Biochemist: Which surface of the target does this antibody Fv cover? The target is a DUF3168 domain-containing protein from Actinomycetes.

Target: MNTAREPFAHDAVLVLDPDGDENAPGGAITVALCGSWTHEPPCPLAPHHTRVHRHGSEVVLRLLFAADPADEPRVRRLVDDVLARGWGDTPEGSRTTWQLIESGPSPVDFAEQDHAQRLTRS

Starting antibody: VH: QVQLVQSGGEVKKPGASVKVSCKASGYTLTRDYISWVRQAPGQGLEWMGWILAYDGDTKYAQKVQGRVSMTIDTHTSTANMELRSLRSDDTAVYYCAKASLNLETMSLISDMGVWGQGTTVTVSS VL: DVVMTQSPLSLPVTLGQPASISCRSSQSLLHSDGFNKLSWFQQRPGQSPRRLIYKAYYQSSGVPDRFSGSGSGTDFTLKISRVEAEDVGVYYCMQSLQPPYTFGGGTKVEIK

The two are predicted to dock like this:
């Protein structure tokens, strides 16, 4: 069966260690979805982009990804599992830890539509 | 990951009040909903209401409207539910459950993903 | 209020076999954001409820792959692909489209 990729969004709320790298959760997601830091773009399973914003002690992570709809549940499980694990390493080898507060699917926002469509063509 | 730890069981007489607490372990409630759900012996689950930690806004089920008060103390990360004018049919296990907001959209990520262990309230004459 | 109707009320199952639980709502649970506001919970004997599935299809973290949700609008199904001994308990669906949030009456799963 031939199915085109569709865009999806996923949200998470984390509490990072004070000295932690706010990009470490996004890096951990990339390793989980694509296998390594050195994976040549685009990610075969799910081309994606993470956006992180810090709000005091909490970090909001927003993931946009493109996937075959049949793979959507698998992508979300990989993301949820790595975020629940609660740590990620930087390419330089330092470890950031966090507490996952919650994660789940969300709709792609209107402002994100152009970016989301570009991910489906990667 | 996040744990909700509730206060111990209580035995009350009709007409009394009960206050059940629900504390988030290792985590500060800031932009979370805390829902309260009860379960009478041998019965199903009944939603009682929720409170938003962000501004203290509440919504109560009609059946308990006027008898229930929900609060959150963000300094202690503790939600409290008080049920007044207790009746025998308020005998139940009372649960708290948490949902978190997406801080950018102020919408729920999911509902009732983390539950407390339950607090048994027995109302008998 | 949105009425949630589960069937069956009791579901005796054989270990290793599939099981299926139905939930119907008195009105559509599809929100304008595109998600069905339907969750599934498991309550093992003597324990608090545990969310298995939310937004009709999505597994909570830590939930085994054998649990899946399907359906849309007013008709929803929870499936267990291969029942294990630890799956004994009562299963509830819940709508969170609008207050008061309401639960189905429960389905008791037992090993026969």
């Amino acid at each position: 069966m031939n199915t085109a990729r569709e865009p999806f969004a996923h949200d998470a709320v984390l509490v990072l260690d004070p000295d932690g790298d706010e990009n470490a959760p996004g890096g951990a997601i990339t390793v989980a979805l694509c296998g390594s830091w050195t994976h040549e773009p685009p990610c075969p399973l799910a081309p994606h982009h993470t956006r992180v914003h810090r709000h005091g002690s909490e970090v909001v992570l927003r993931l946009l990804f493109a996937a075959d709809p049949a793979d959507e549940p698998r992508v979300r499980r990989l993301v949820d599992d790595v975020l629940a694990r609660g740590w990620g390493d930087t390419p330089e080898g330092s470890r950031t830890t966090w507490q996952l507060i919650e994660s789940g699917p969300s709709p792609v926002d209107f402002a994100e539509q152009d970016h989301a469509q570009r991910l489906t063509r990667s | 990951q996040v744990q909700l730890v509730q206060s111990g069981g209580e035995v009350k007489k009709p007409g009394a009040s009960v206050k059940v607490s629900c504390k988030a372990s290792g985590y500060t409630l800031t932009r979370d909903y805390i829902s309260w759900v009860r379960q009478a012996p041998g019965q199903g689950l009944e939603w009682m209401g929720w409170i938003l930690a962000y501004d203290g806004d509440t919504k109560y089920a009609q059946k308990v409207q006027g008898r229930v008060s929900m609060t959150i103390d963000t300094h202690t990360s503790t939600a409290n539910m008080e049920l007044r004018s207790l009746r025998s049919d308020d005998t139940a296990v009372y649960y708290c459950a948490k949902a978190s907001l997406n801080l950018e959209t102020m919408s729920l990520i999911s509902d009732m993903g983390v539950w407390g262990q339950g607090t048994t309230v027995t109302v008998s004459s | 209020d949105v009425v949630m109707t589960q069937s069956p009320l009791s579901l005796p199952v054989t270990l290793g076999q599939p099981a299926s639980i139905s939930c119907r709502s008195s009105q559509s649970l599809l929100h304008s954001d595109g998600f069905n506001k339907l969750s599934w919970f498991q309550q093992r004997p003597g324990q608090s409820p545990r969310r298995l599935i939310y937004k009709a299809y999505y597994q909570s973290s830590g939930v085994p792959d054998r649990f899946s949700g399907s359906g849309s609008g007013t008709d929803f199904t929870l499936k267990i692909s291969r029942v294990e001994a630890e799956d004994v308990g009562v299963y509830y669906c819940m709508q969170s489209l609008q207050p008061p949030y309401t639960f189905g009456g429960g389905t008791k799963v037992e090993i026969k």

Structural biologist: Mostly strands, plus an adjoining helix and loop. The heavy chain meets target D11, R51, H53 and the strand around E102. The light chain covers target P105 to P107 and the helical E72, R76 and R77. Numbering is sequential along each chain, with no antibody scheme. All structures and binding effects here are computed, not measured, and may be mistaken.

Biochemist: The first trial pairs heavy-chain T30I and D111L. T30 grazes target E58, and D111 has no stable target contact. Should I expect a boost in binding?

Structural biologist: No, expect a steep decline. No reliable pose emerges, so contacts cannot explain it or single out either mutation. The starting design remains the current lead.

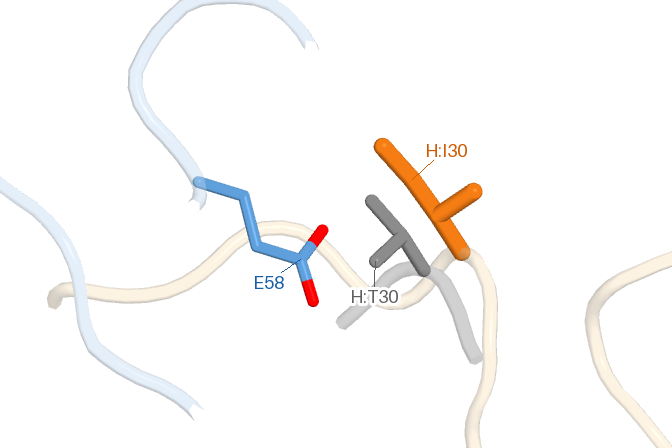
Heavy-chain T30I near target E58, with the old side chain gray, the new one orange and target residues blue. The close-ups each come from a single predicted structure, whose polar contacts are dashed; the description keeps to bonds found in a majority of the models.

Biochemist: Heavy-chain S107 and M112 have no lasting target contacts. Would S107Y with M112L likely compromise the antibody's hold?

Structural biologist: Unlikely; the hold probably tightens, and both are carried forward. Y107 lies against target P107 and D109, while L112 still makes no steady contact. Heavy-chain T105 also gains target R62, and light-chain D33 gains target P107. An aromatic ring against proline plausibly helps, though the pair shares the credit.

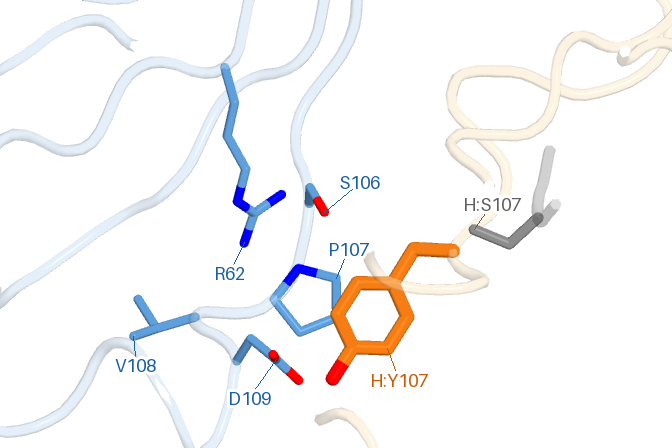
Heavy-chain S107Y with target R62 and S106 to D109.

Biochemist: Light-chain K37 also lacks a steady target partner. How's binding affected by K37Y?

Structural biologist: Positively, by prediction, so it joins the current lead. Y37 finds no partner either, and light-chain Y54 eases away from target P105. The contacts don't explain the gain.

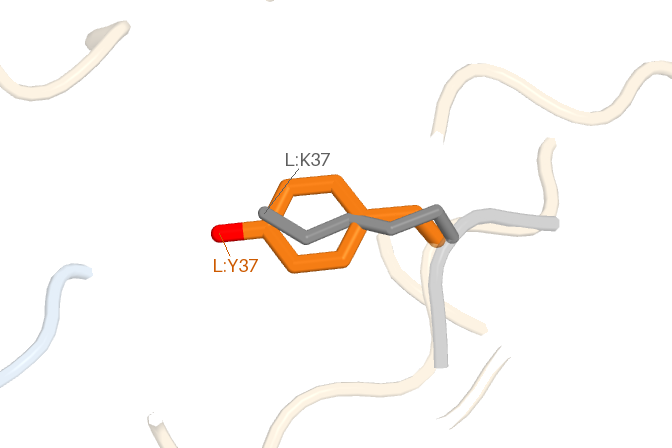
Light-chain K37Y, with no target residue close enough to draw.

Biochemist: Heavy-chain N102 hydrogen-bonds to target D11, and light-chain F35 rests on target P105, S106 and P107. Do N102R and F35M together push affinity up or down?

Structural biologist: Far down, the prediction says, and neither stays. There is no dependable pose to inspect. Disturbing a short polar contact and an aromatic one together may be too costly.

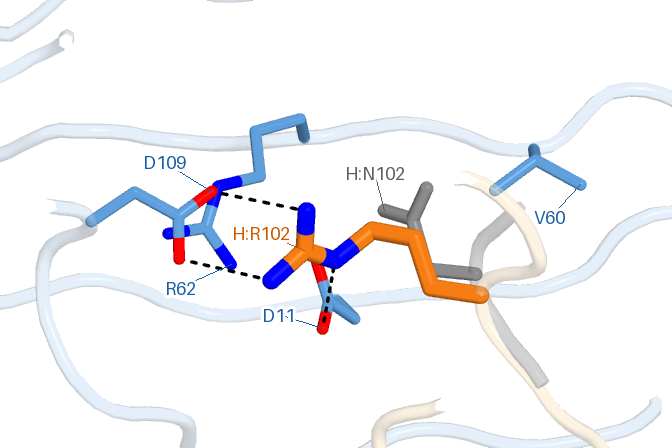
Heavy-chain N102R with target D11, V60, R62 and D109.

Biochemist: Next are light-chain D33P, Y54M and S61G. D33 contacts target P107, Y54 brushes target P105, and S61 skims target D80, A84 and L100. Should I expect a boost?

Structural biologist: No, expect a decline, so the current lead stands. P33 keeps target P107 and M54 meets target G104, but G61 has no steady contact. Light-chain Q59 and D65 lose their hydrogen bond and salt bridge to target R77, which may account for the drop.

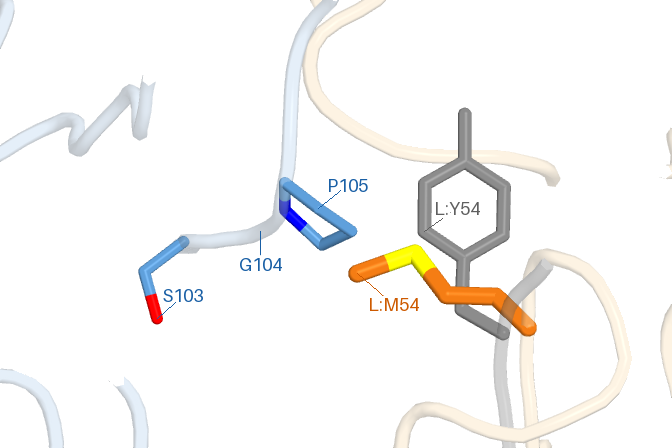
Light-chain Y54M with target S103, G104 and P105.

Biochemist: Would heavy-chain Y33I, L52I and D55N likely compromise the hold? None of the original residues consistently touches the target.

Structural biologist: Unlikely; a firmer hold is predicted, and all three are kept. The replacements don't engage the target either. Heavy-chain N102 settles against target D11 and light-chain Y54 regains target P105, while heavy-chain R31 loses target H55. The benefit may be indirect, through loop shape.

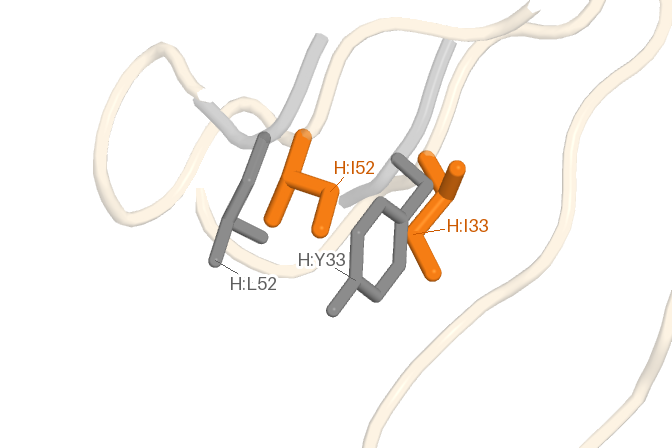
Heavy-chain Y33I and L52I, with no target residue close enough to draw.

Biochemist: How's binding affected by light-chain F35L alone, replacing the ring that covers target P105 to P107?

Structural biologist: Negatively, with a large predicted loss, so F35 stays. Leucine only grazes target P107. Being hydrophobic is apparently not enough: this proline-rich stretch seems to need a broad, flat ring.

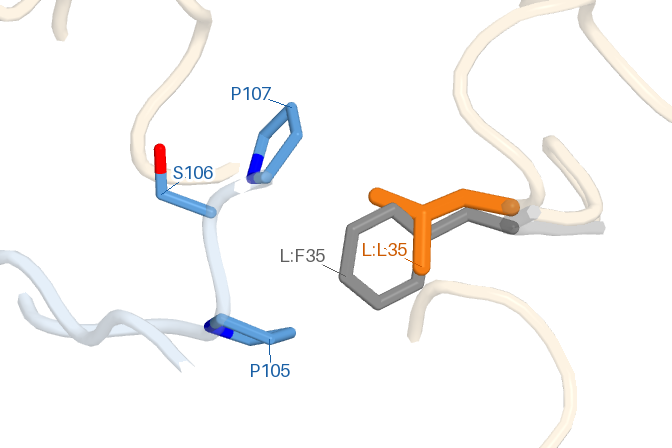
Light-chain F35L with target P105, S106 and P107.

Biochemist: Heavy-chain N102 now both rests against target D11 and hydrogen-bonds to it. I'd welcome your opinion on whether N102P pushes affinity up or down.

Structural biologist: Sharply down, as modelled, and it is dropped. Proline loses target D11, heavy-chain E104 loses its salt bridge to target R51, and heavy-chain T105 leaves target R62. Proline cannot donate a hydrogen bond, and its rigid backbone may also distort the loop.

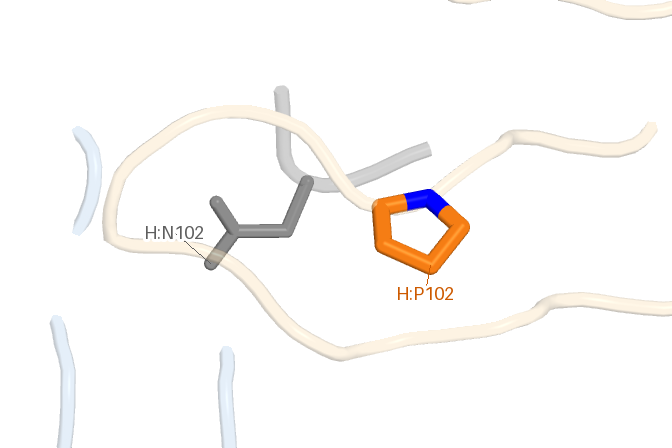
Heavy-chain N102P, with the old binder laid onto the new pose and no target residue close enough to draw.

Biochemist: Heavy-chain S110 touches and hydrogen-bonds to target E102, which heavy-chain G113 just brushes. Should I expect S110K with G113I to boost binding?

Structural biologist: No, expect a large decline; neither is kept. Yet K110 forms a salt bridge with target E102 and a hydrogen bond to the target S103 backbone, and I113 also meets E102. Meanwhile heavy-chain Y27 loses target E58, and heavy-chain Y107 loses target D109. Perhaps the added bulk buys local contacts at the expense of the overall fit.

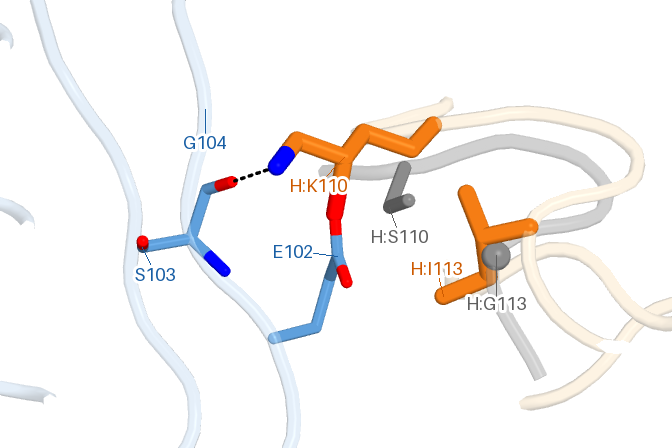
Heavy-chain S110K and G113I with target E102, S103 and G104.

Biochemist: Now heavy-chain V114L with light-chain D33G and Y58S. V114 touches target E102, and D33 target P107. Y58 lies against target E72, R76 and P105, hydrogen-bonding to E72. Would these likely compromise the hold?

Structural biologist: Yes, severely in the prediction, so the current lead is unchanged. L114 loses its contact, G33 hardly reaches target P107, and S58 retains only target P105. Light-chain Y54 gains hydrogen bonds to the target backbone without rescuing the design. Serine seems too short to reach the helix, though any of the mutations could contribute.

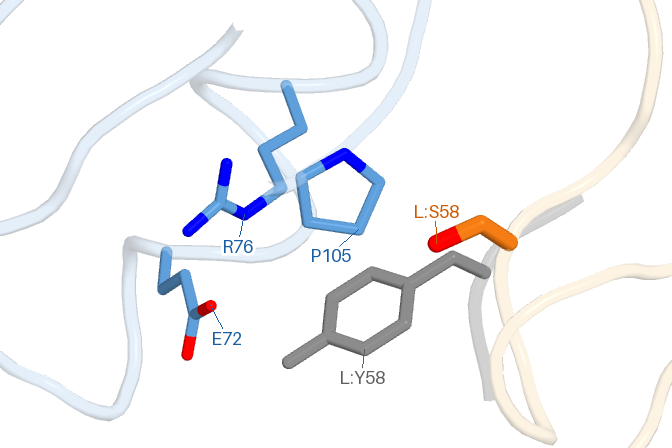
Light-chain Y58S with target E72, R76 and P105.

Biochemist: Back to the asparagine bonded to target D11. How's binding affected by heavy-chain N102Q?

Structural biologist: Very negatively, by prediction, and N102 stays. Glutamine still touches target D11 but loses the hydrogen bond, and heavy-chain T105 and Y107 lose target R62 and D109 respectively. The same amide on a longer arm apparently misses the geometry.

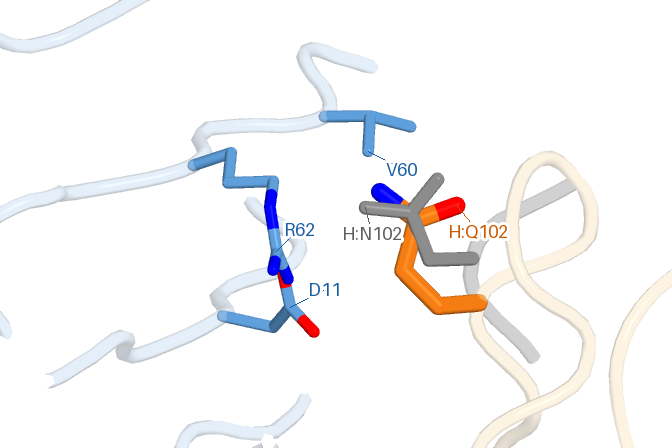
Heavy-chain N102Q with target D11, V60 and R62.

Biochemist: Heavy-chain R31 forms a salt bridge with target E58. Does R31K push affinity up or down?

Structural biologist: Neither direction, it seems from the prediction, so R31 remains. Lysine keeps the bridge and touches target V13 and V60, while heavy-chain N102 sits less snugly on target D11. Either positive side chain appears to serve.

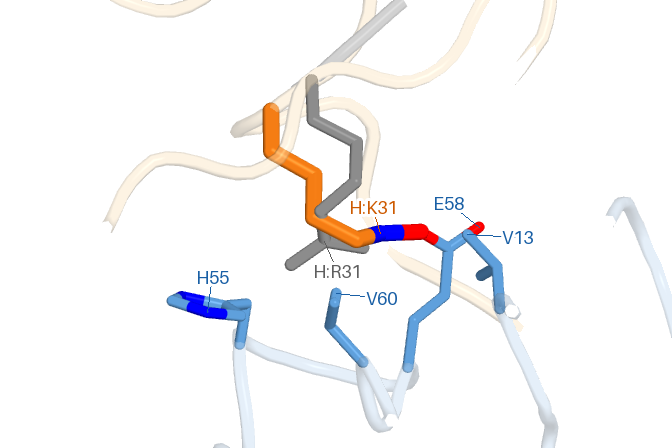
Heavy-chain R31K with target V13, H55, E58 and V60.

Biochemist: Heavy-chain T30Y and R31Y replace both the glancing contact and the salt bridge with target E58. Should I expect a boost?

Structural biologist: No, expect about the same binding, and neither is adopted. Y30 meets target H55, and Y31 covers target H55, E58 and V60. At target E102, heavy-chain K98 and S100 lose their bonds while light-chain R51 gains a salt bridge. Gains and losses may cancel.

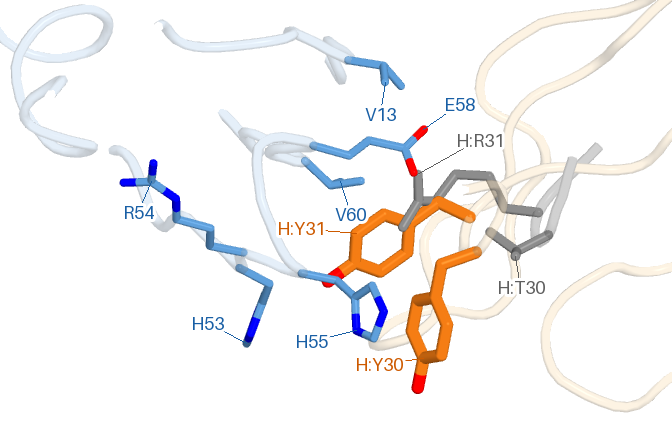
Heavy-chain T30Y and R31Y with target V13, H53, H55, E58 and V60.

Biochemist: Consider heavy-chain N102W and Y107L with light-chain S61F. N102 bonds to target D11, Y107 contacts target P107 and D109, and S61 skims target D80, A84 and L100. Would that likely compromise the hold?

Structural biologist: Yes, a much weaker hold is expected, and none is kept. W102 has no stable contact and L107 loses target D109, although F61 settles against target A84 and L100. Losing the bond to target D11 fits the other N102 replacements, but this trial doesn't isolate it.

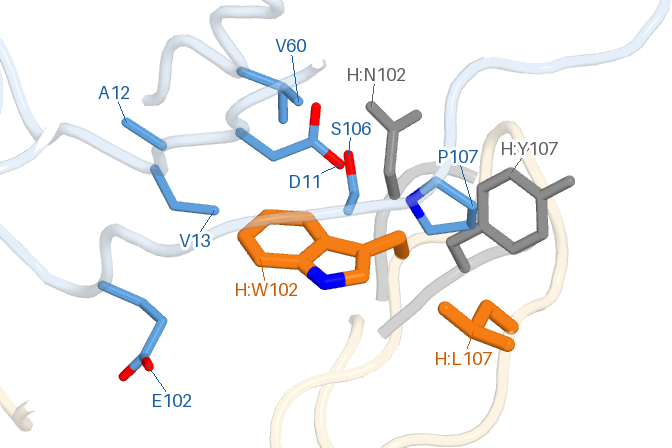
Heavy-chain N102W and Y107L with target residues including D11, V13, E102 and P107.

Biochemist: Heavy-chain T30 still only grazes target E58. How's binding affected by T30I alone?

Structural biologist: Positively, as predicted here, and it enters the current lead. I30 rests on target H55, heavy-chain T28 gains hydrogen bonds to target E58, and heavy-chain Y27 meets target I101. Isoleucine against the histidine ring may seat this loop better. That casts suspicion on heavy-chain D111L in the first trial, although the background has since changed.

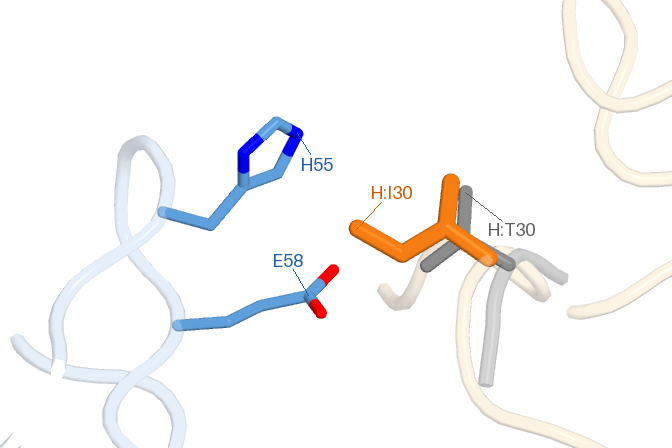
Heavy-chain T30I with target H55 and E58.

Biochemist: Which design is best overall?

Structural biologist: The one carrying heavy-chain T30I, Y33I, L52I, D55N, S107Y and M112L with light-chain K37Y. It is predicted to bind far better than the start, with a confidently modelled interface.

Final antibody: VH: QVQLVQSGGEVKKPGASVKVSCKASGYTLIRDIISWVRQAPGQGLEWMGWIIAYNGDTKYAQKVQGRVSMTIDTHTSTANMELRSLRSDDTAVYYCAKASLNLETMYLISDLGVWGQGTTVTVSS VL: DVVMTQSPLSLPVTLGQPASISCRSSQSLLHSDGFNYLSWFQQRPGQSPRRLIYKAYYQSSGVPDRFSGSGSGTDFTLKISRVEAEDVGVYYCMQSLQPPYTFGGGTKVEIK

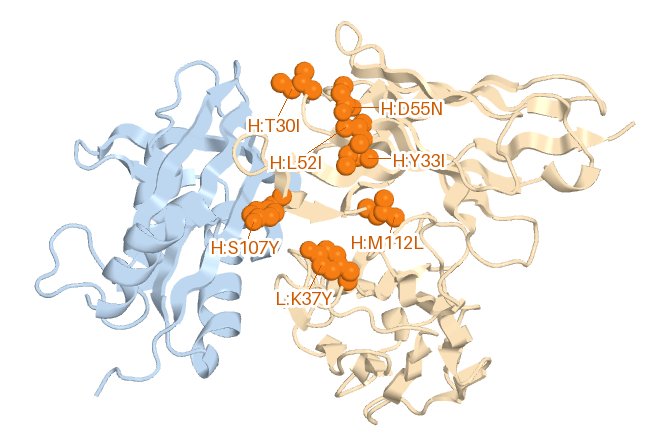
The whole final complex, with the target pale blue, the binder pale orange and side chains that differ from the start as orange spheres.

Biochemist: So what does this target want from a binder?

Structural biologist: The predictions most clearly favor asparagine at heavy-chain 102, hydrogen-bonding to target D11, and an aromatic ring at light-chain 35 over target P105 to P107. They also favor isoleucine at heavy-chain 30 against target H55, while heavy-chain 31 tolerates some variety.

Less directly, combined mutations point to tyrosines at heavy-chain 107 and light-chain 58, small residues at heavy-chain 110 and 113 beside target E102, and polar partners for target R77 at light-chain 59 and 65. Positions without direct contact, such as light-chain 37, can matter too. The predictions argue against replacing heavy-chain N102, trimming the contacting aromatic rings, or crowding target E102, even for an extra salt bridge.